# Designing a nanobody against a RelE/StbE toxin

The target is a bacterial type II toxin-antitoxin mRNA interferase toxin of the RelE/StbE family.

Target sequence: MKSVHTRQFKKLFDRLPPHIQEIARRKFELFQTNPYHPSFHRRIIQSTAHLPYPHHEFRITREYRATCFMDGDIHVWVFIGSHATFDQTY

Starting nanobody, numbered sequentially along the chain: QVQLQESGGGLVQAGGSLRLSCTVSGRTDDIAVMGWFRQAAGKGREFVAAMEWFFGNTYHTDSVKGRFTISKDSAKNTMYLQMNSLKPEDTAVYYCAHSEDYTPRFPRTKNLNWGQGTQVTVSS

Nothing here was measured: every structure and every effect on binding comes from a structure prediction model.

## Trial 1: p.Glu52Gln + p.Glu100Phe

The binder's Glu52, in CDR2, packs against the target's Val4 and His5 and hydrogen-bonds to the backbone and side chain of His5. Glu100, in CDR3, forms a salt bridge with the target's Arg7. Is this pair predicted to help, hurt or be neutral?

Result: It hurts badly, and the starting design remains the parent.

The model finds no reliable pose. Both substitutions remove a negative charge and phenylalanine cannot form a salt bridge, but either change could be responsible.

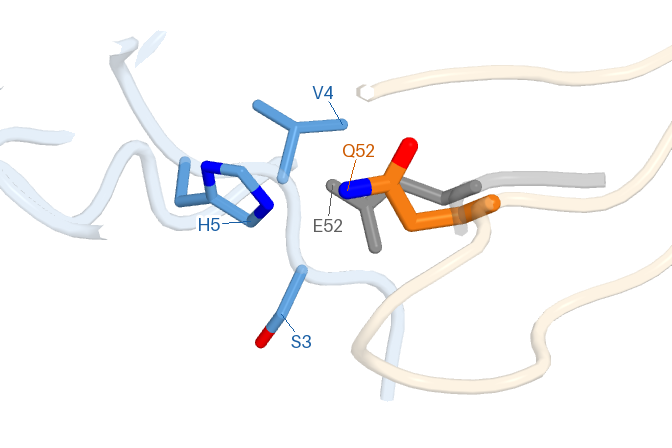
Binder p.Glu52Gln beside target Ser3, Val4 and His5, with the old side chain gray, the new one orange and target residues blue. Dashes in these pictures mark polar contacts in a single prediction; the description keeps to bonds found in a majority of the models.

## Trial 2: p.Ile31Val + p.Glu52Ser

The binder's Ile31, in CDR1, only grazes the target's His5, which Glu52 holds by hydrogen bonds. In the model, does the pair tighten or loosen the complex?

Result: Neither; the modelled complex is about as tight, and the parent stays.

Val31 still grazes His5. Ser52 gives up the His5 bonds, keeps Val4 and bonds to the target's Ser3 backbone. Gains elsewhere, including binder Asp101 bonding to the target's Arg7 backbone, may offset the losses.

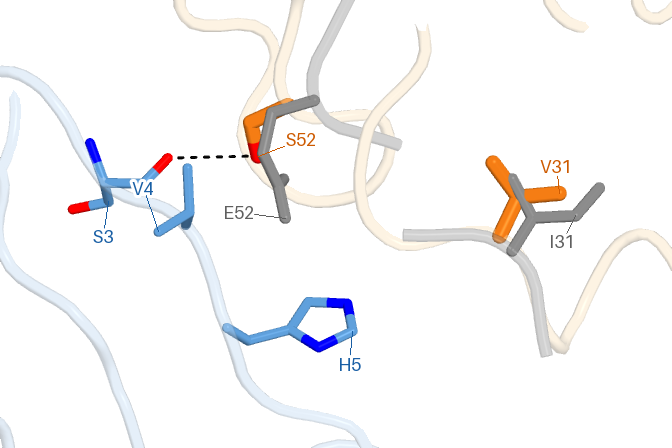
Binder p.Glu52Ser and p.Ile31Val with target Ser3, Val4 and His5.

## Trial 3: p.Asp29Thr + p.Phe54Pro

The binder's Asp29, in CDR1, brushes the target's Lys10. Phe54, in CDR2, lies against the target's His5, Phe9, Lys10, Phe13 and Arg25, and its backbone bonds to Arg25. Is the binder predicted to attach better after these substitutions?

Result: No, it attaches less well, and the parent stays.

No trustworthy pose emerges. Proline lacks the aromatic ring and constrains the backbone, making it the likelier cause, though the pair cannot be separated.

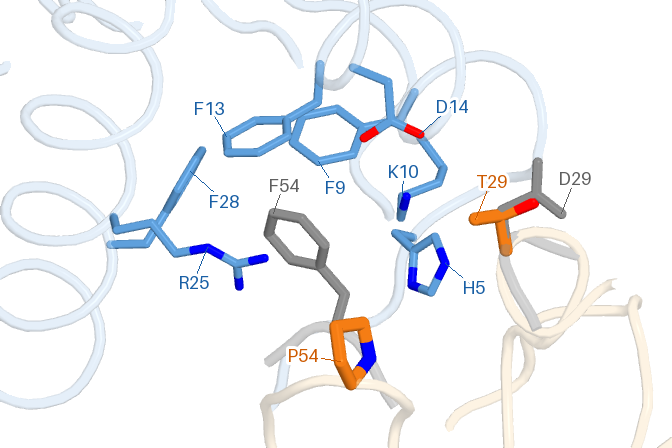
Binder p.Phe54Pro and p.Asp29Thr, laid onto the parent's pose, with target residues including Phe9, Phe13 and Arg25.

## Trial 4: p.Glu52Asp + p.Asn57Ser

The binder's Glu52 bonds to the target's His5. Asn57, also in CDR2, rests on the target's Lys2 and bonds to the backbone of Met1 and Ser3. Is this pair expected to increase affinity?

Result: Yes, a large increase is expected, and this design becomes the parent.

Asp52 preserves the glutamate's contacts, while Ser57 keeps Lys2 and Ser3. Binder Tyr59 gains packing on the target's Val4 and Ile74, and Asp101 bonds to the target's Arg7 backbone. Shorter side chains may let CDR2 settle closer to the target's first strand, though neither earns the credit alone.

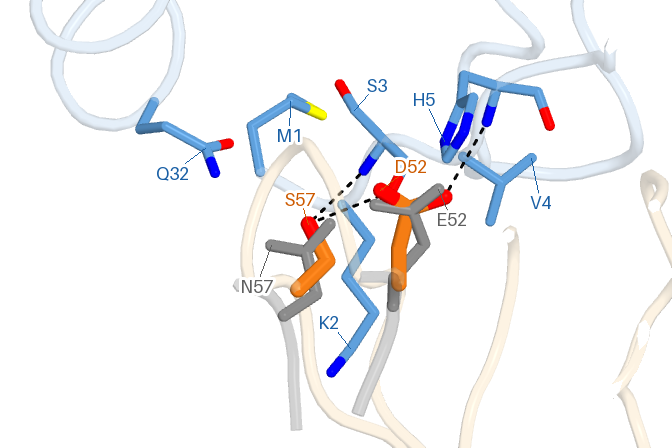
Binder p.Glu52Asp and p.Asn57Ser with target Met1 to His5 and Gln32.

## Trial 5: p.Val33Ile

The binder's Val33, in CDR1, makes no steady contact with the target. Is the predicted effect on affinity enhancing, neutral or detrimental?

Result: Enhancing, and this design becomes the parent.

Ile33 has no steady contact either, but other binder residues gain some. Tyr59 bonds to the target's Ser3 backbone, the Arg105 backbone bonds to the target's Asp71, and Phe106 packs on the target's Ile74. The extra carbon may act indirectly by supporting the neighboring loops.

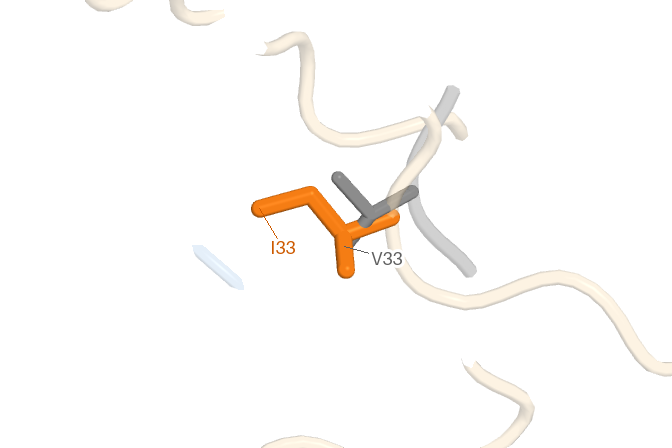
Binder p.Val33Ile, with no target residue close enough to draw.

## Trial 6: p.Phe54Val + p.Arg105Leu

The binder's Phe54 covers the target patch around Phe9 and Phe13. Arg105, in CDR3, bonds through its backbone to the target's Asp71. How would you describe the predicted impact on binding?

Result: Strongly negative, most likely; the parent stays.

The model cannot place the binder with confidence. Valine may cover too little of the patch, and leucine removes a positive charge near Asp71, so both are suspects.

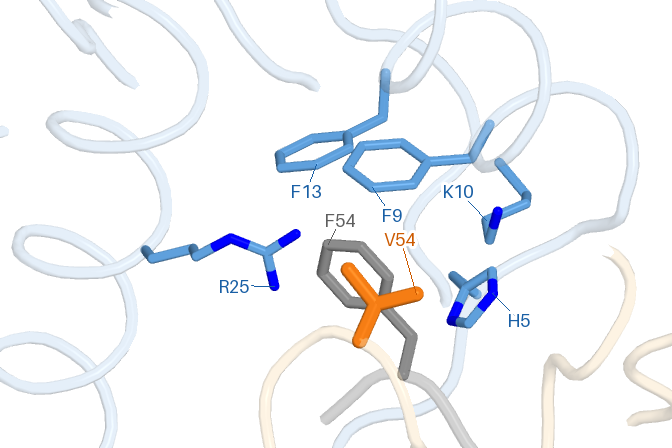
Binder p.Phe54Val with target His5, Phe9, Lys10, Phe13 and Arg25.

## Trial 7: p.Pro107Glu

The binder's Pro107, in CDR3, has no lasting contact with the target. Should the model find that this helps, hurts or is neutral?

Result: It hurts, and the parent stays.

Glu107 makes no steady contact, and the binder contacts gained in trial 5 disappear. Proline's rigidity may hold CDR3 in shape, or an added acid may be unwelcome near the target's Asp71.

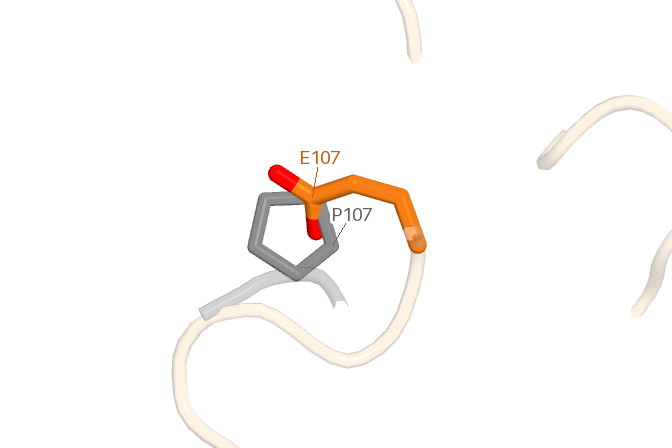
Binder p.Pro107Glu, with no target residue near enough to show.

## Trial 8: p.Phe54Tyr + p.Tyr102Asp

The binder's Phe54 sits against the target's Phe9 and Phe13. Tyr102, in CDR3, packs on the target's Val4, Asp71 and Val76 and hydrogen-bonds to Asp71. Does the modelled complex tighten or loosen?

Result: It loosens greatly, and the parent stays.

There is no dependable pose to inspect. Asp102 would replace a ring with a charge that repels Asp71, while the Tyr54 hydroxyl might crowd its patch. Either could explain the loss.

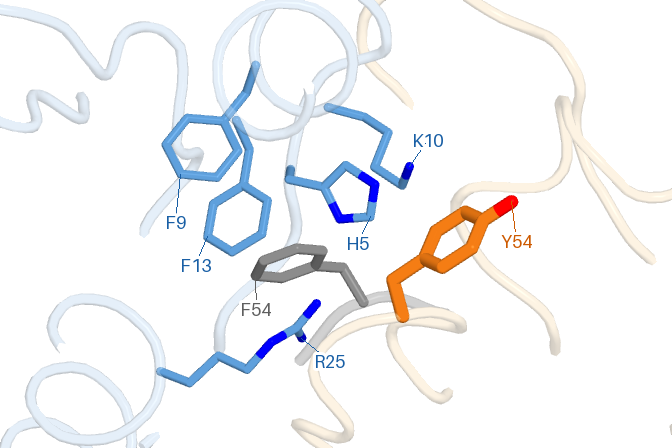
Binder p.Phe54Tyr with target His5, Phe9, Lys10, Phe13 and Arg25.

## Trial 9: p.Asp52Asn + p.Phe54Leu

The binder's Asp52 bonds to the target's His5, and Phe54 packs on His5 and the neighboring helices. Would you predict that the binder now attaches better?

Result: No, it is predicted to attach far less well, and the parent stays.

Again the pose is uncertain. Asparagine trades an acceptor oxygen for a donor group, and leucine lacks a flat ring. Every replacement of Phe54 has fared poorly, suggesting a specific fit, but each came with a second substitution.

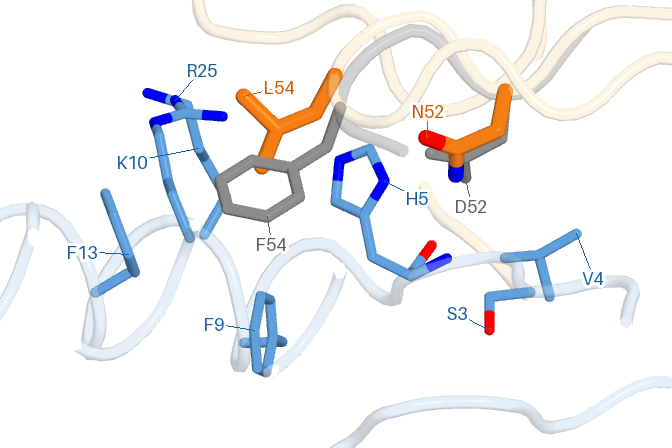
Binder p.Phe54Leu and p.Asp52Asn, laid onto the parent's pose, with target residues including His5, Phe9 and Phe13.

## Trial 10: p.Trp53Ser + p.Pro107Asp

The binder's Trp53, in CDR2, only skims the target's His5, and Pro107 has no steady contact. Is an increase in affinity expected?

Result: No, a decrease is expected, and the parent stays.

Ser53 still skims His5 and Asp107 stays clear, but binder Phe106 loses the target's Ile74. That echoes trial 7 and points tentatively to position 107.

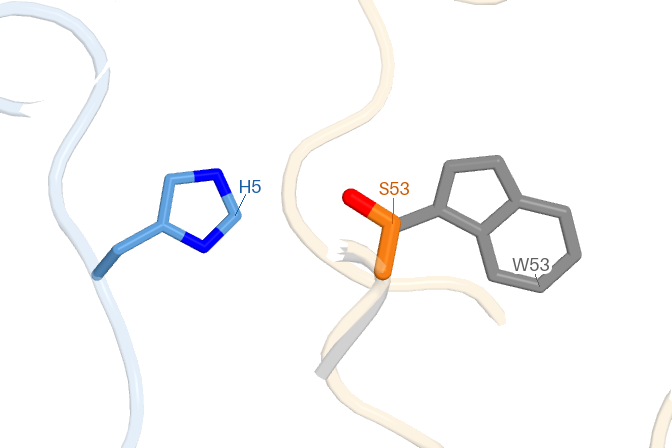
Binder p.Trp53Ser beside target His5.

## Trial 11: p.Trp53Ala + p.Thr103Tyr

The binder's Trp53 has only a glancing contact with the target's His5, as does Thr103, in CDR3, with the target's Asp71. Would you class the predicted effect as enhancing, neutral or detrimental?

Result: Neutral, and the parent stays.

Ala53 keeps the glancing contact and Tyr103 makes no steady one. Both positions appear peripheral, which strengthens the suspicion against Asp107 in trial 10.

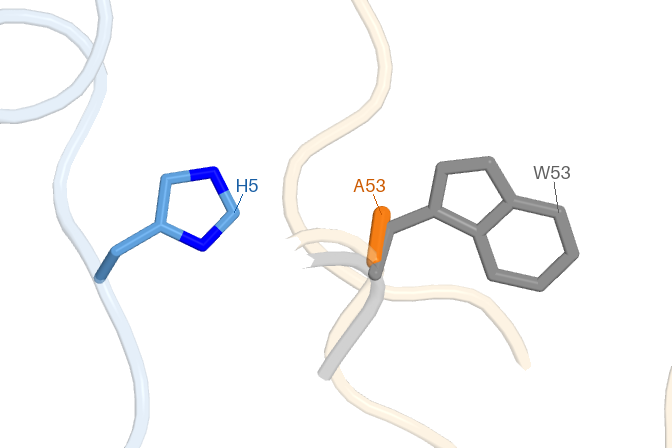
Binder p.Trp53Ala beside target His5.

## Trial 12: p.Asp29Glu + p.Phe55Leu

The binder's Asp29 brushes the target's Lys10. Phe55, in CDR2, nestles among the target's Ser3, Val4, His5, Phe9, Phe28 and Trp77. What is the predicted impact on binding?

Result: Negative, most likely; the parent stays.

Glu29 still brushes Lys10. Leu55 keeps most of the pocket but misses Phe9, and the binder also loses contacts at Thr58, Tyr59 and Arg105. Leucine probably fills this aromatic pocket less well, although Glu29 may contribute.

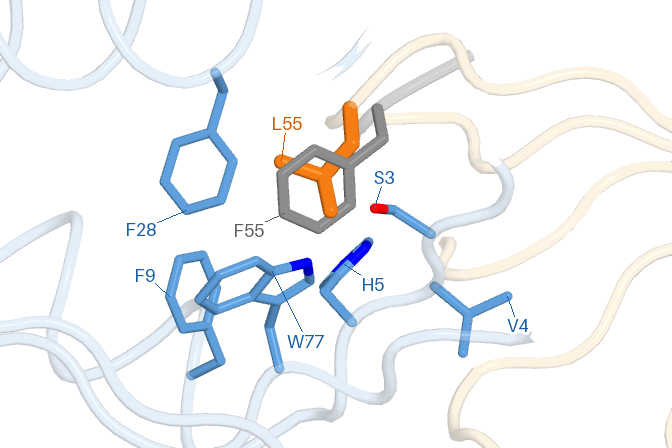
Binder p.Phe55Leu with target Ser3, Val4, His5, Phe9, Phe28 and Trp77.

## Trial 13: p.Gly56Arg + p.Tyr59Phe

Both positions lie in the binder's CDR2. Gly56 has no steady contact, while Tyr59 packs on the target's Lys2, Val4 and Ile74 and bonds to its Ser3 backbone. Is the pair predicted to help, hurt or be neutral?

Result: It helps, and this design becomes the parent.

Arg56 makes no steady contact. Phe59 keeps the packing without the hydrogen bond, and binder Arg105 loses its bond to the target's Asp71. The contacts do not explain the gain, though a purely nonpolar ring may suit Val4 and Ile74.

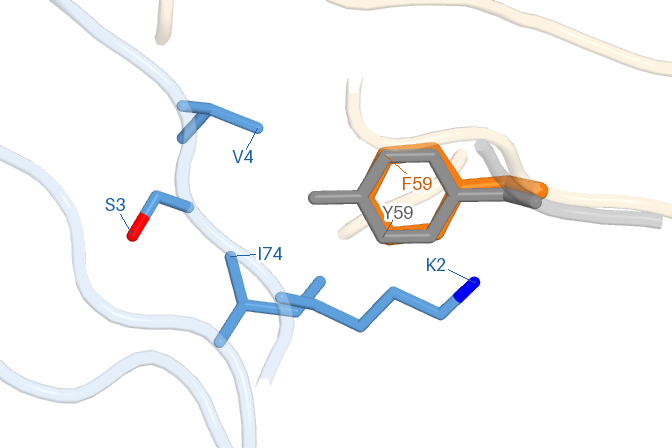
Binder p.Tyr59Phe with target Lys2, Ser3, Val4 and Ile74.

## Trial 14: p.Ile31Tyr + p.Arg105Tyr

The binder's Ile31 grazes the target's His5, and Arg105 now only grazes the target's Asp71. Does the model show a tighter or looser complex?

Result: A looser one, and the parent stays.

Tyr31 still grazes His5, and Tyr105 has no steady contact. Despite new packing by binder Ala32 and Asp101, Pro104 leaves the target's Tyr53 and Phe69. Either new ring might have displaced CDR3.

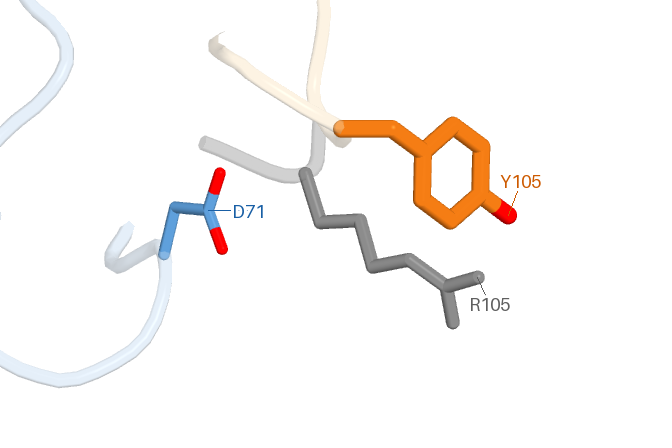
Binder p.Arg105Tyr beside target Asp71.

## Trial 15: p.Thr58Ser + p.Phe59Tyr

The binder's Thr58, in CDR2, bonds through its backbone to the target's Lys2. Phe59 packs on the target's Lys2, Val4 and Ile74. Is attachment predicted to improve?

Result: No, the binder is predicted to attach less well, and the parent stays.

Both positions keep their contacts, and binder Arg105 regains its bond to the target's Asp71, so contacts do not account for the decline. With trial 13, this hints at a preference for Phe59, but losing the threonine methyl could also matter.

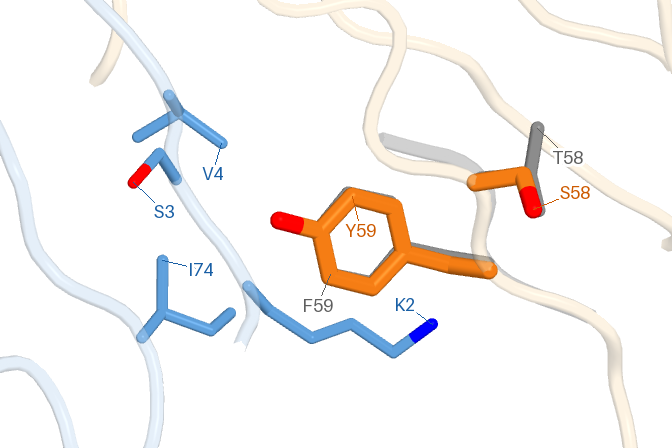
Binder p.Phe59Tyr and p.Thr58Ser with target Lys2, Ser3, Val4 and Ile74.

## Trial 16: p.Pro104Lys

The binder's Pro104, in CDR3, rests against the target's Tyr53 and Phe69. Is this substitution expected to raise affinity?

Result: No, a decrease is expected, and the parent stays.

Lys104 packs on Tyr53 and hydrogen-bonds to it, but loses Phe69. A compact, rigid ring probably suits these aromatics better than a flexible, charged chain.

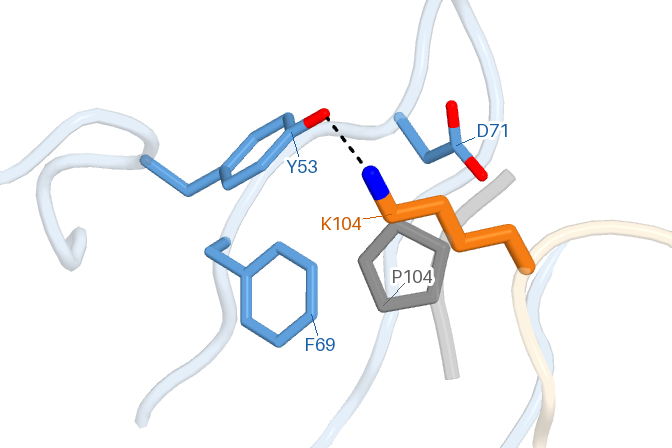
Binder p.Pro104Lys with target Tyr53, Phe69 and Asp71.

## Trial 17: p.Phe55Thr

The binder's Phe55 fills the pocket between the target's first strand and its Phe9, Phe28 and Trp77. Is the computed effect on affinity enhancing, neutral or detrimental?

Result: Severely detrimental, and the parent stays.

Thr55 has no steady contact and the pose shifts. Binder Phe54 loses the target's Lys10, and Pro104 loses the target's Tyr53 and Phe69. This single substitution suggests that Phe55 anchors the binder, with small, polar threonine a poorer stand-in than leucine.

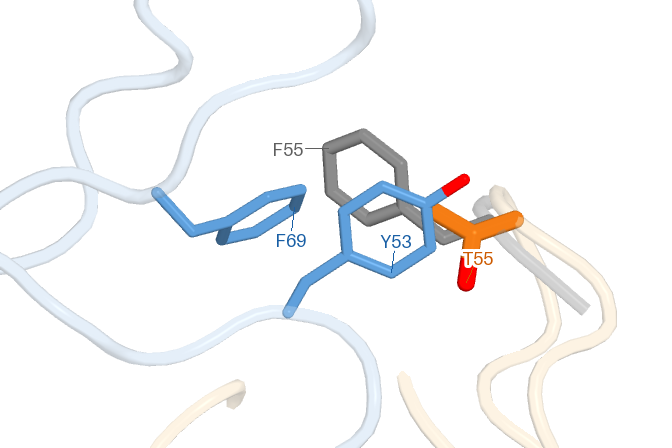
Binder p.Phe55Thr, with the old binder laid onto the new pose and target Tyr53 and Phe69 drawn.

## Trial 18: p.Ser57Val + p.Phe106His

The binder's Ser57 rests on the target's Lys2 and bonds to its Ser3 backbone. Phe106, in CDR3, packs on the target's Ile74 and bonds through its backbone to Asp71. How would you describe the modelled impact on binding?

Result: Negative, most likely; the parent stays.

Val57 keeps Lys2 but has no hydroxyl to offer Ser3, and the more polar His106 makes no steady contact. Either loss could outweigh binder Tyr102's added packing on Asp71.

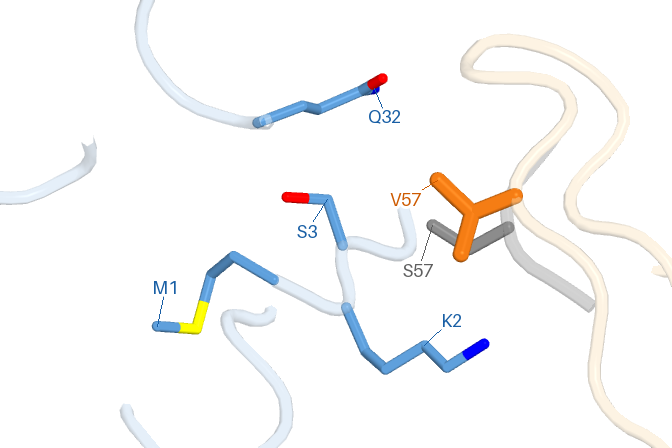
Binder p.Ser57Val with target Met1, Lys2, Ser3 and Gln32.

## Trial 19: p.Asp101Leu

The binder's Asp101, in CDR3, packs against the target's Arg7 and bonds to its backbone. Is this substitution predicted to help, hurt or be neutral?

Result: It hurts badly, and the parent stays.

Leu101 makes no steady contact, and binder Pro104 slips off the target's Tyr53 and Phe69. Leucine's side chain cannot accept a hydrogen bond, so CDR3 probably loses a tether.

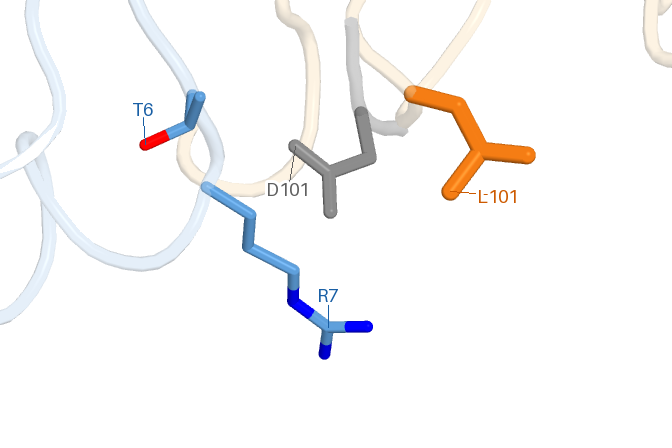
Binder p.Asp101Leu with target Thr6 and Arg7.

## The final design

The best design comes from trial 13 and carries p.Val33Ile + p.Glu52Asp + p.Gly56Arg + p.Asn57Ser + p.Tyr59Phe. It is predicted to bind far better than the starting nanobody, with a confidently modelled interface in which binder Ile33 now touches the target's Val4.

Final sequence: QVQLQESGGGLVQAGGSLRLSCTVSGRTDDIAIMGWFRQAAGKGREFVAAMDWFFRSTFHTDSVKGRFTISKDSAKNTMYLQMNSLKPEDTAVYYCAHSEDYTPRFPRTKNLNWGQGTQVTVSS

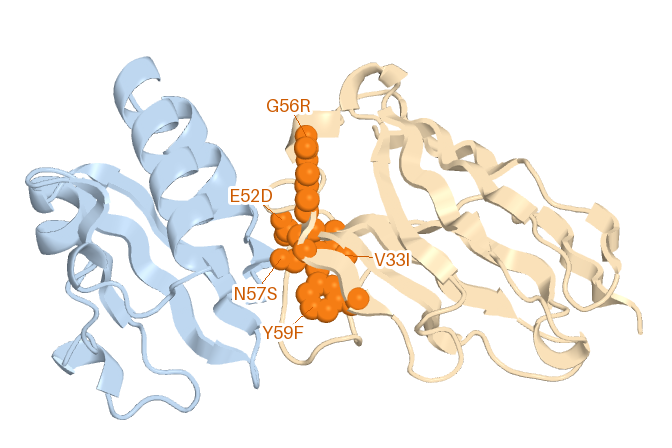
The final complex, with the target pale blue, the binder pale orange and side chains that differ from the start as orange spheres.

## What this target wants from a binder

The predictions favor aromatic rings in CDR2: Phe55 in the pocket lined by the target's Phe9, Phe28 and Trp77 and, less directly established, Phe54 against the target's Phe9 and Phe13 and Phe59 against its Val4 and Ile74. Along the target's first strand they favor short polar side chains, with binder Asp52 bonding to His5 and Ser57 to Ser3. Isoleucine at binder position 33 seems to support this arrangement.

In CDR3, they favor Asp101 as an acceptor for the target's Arg7 backbone and Pro104 against its Tyr53 and Phe69. Binder Tyr102 and Phe106 supply rings beside the target's Val76 and Ile74, though neither is tested alone.

They argue against shrinking binder Phe55, making position 101 nonpolar, putting lysine at 104 or replacing Pro107 with an acid. Binder positions 53 and 103 look more tolerant, while binder Arg27 beside the target's Arg7 remains a possible, untested source of repulsion.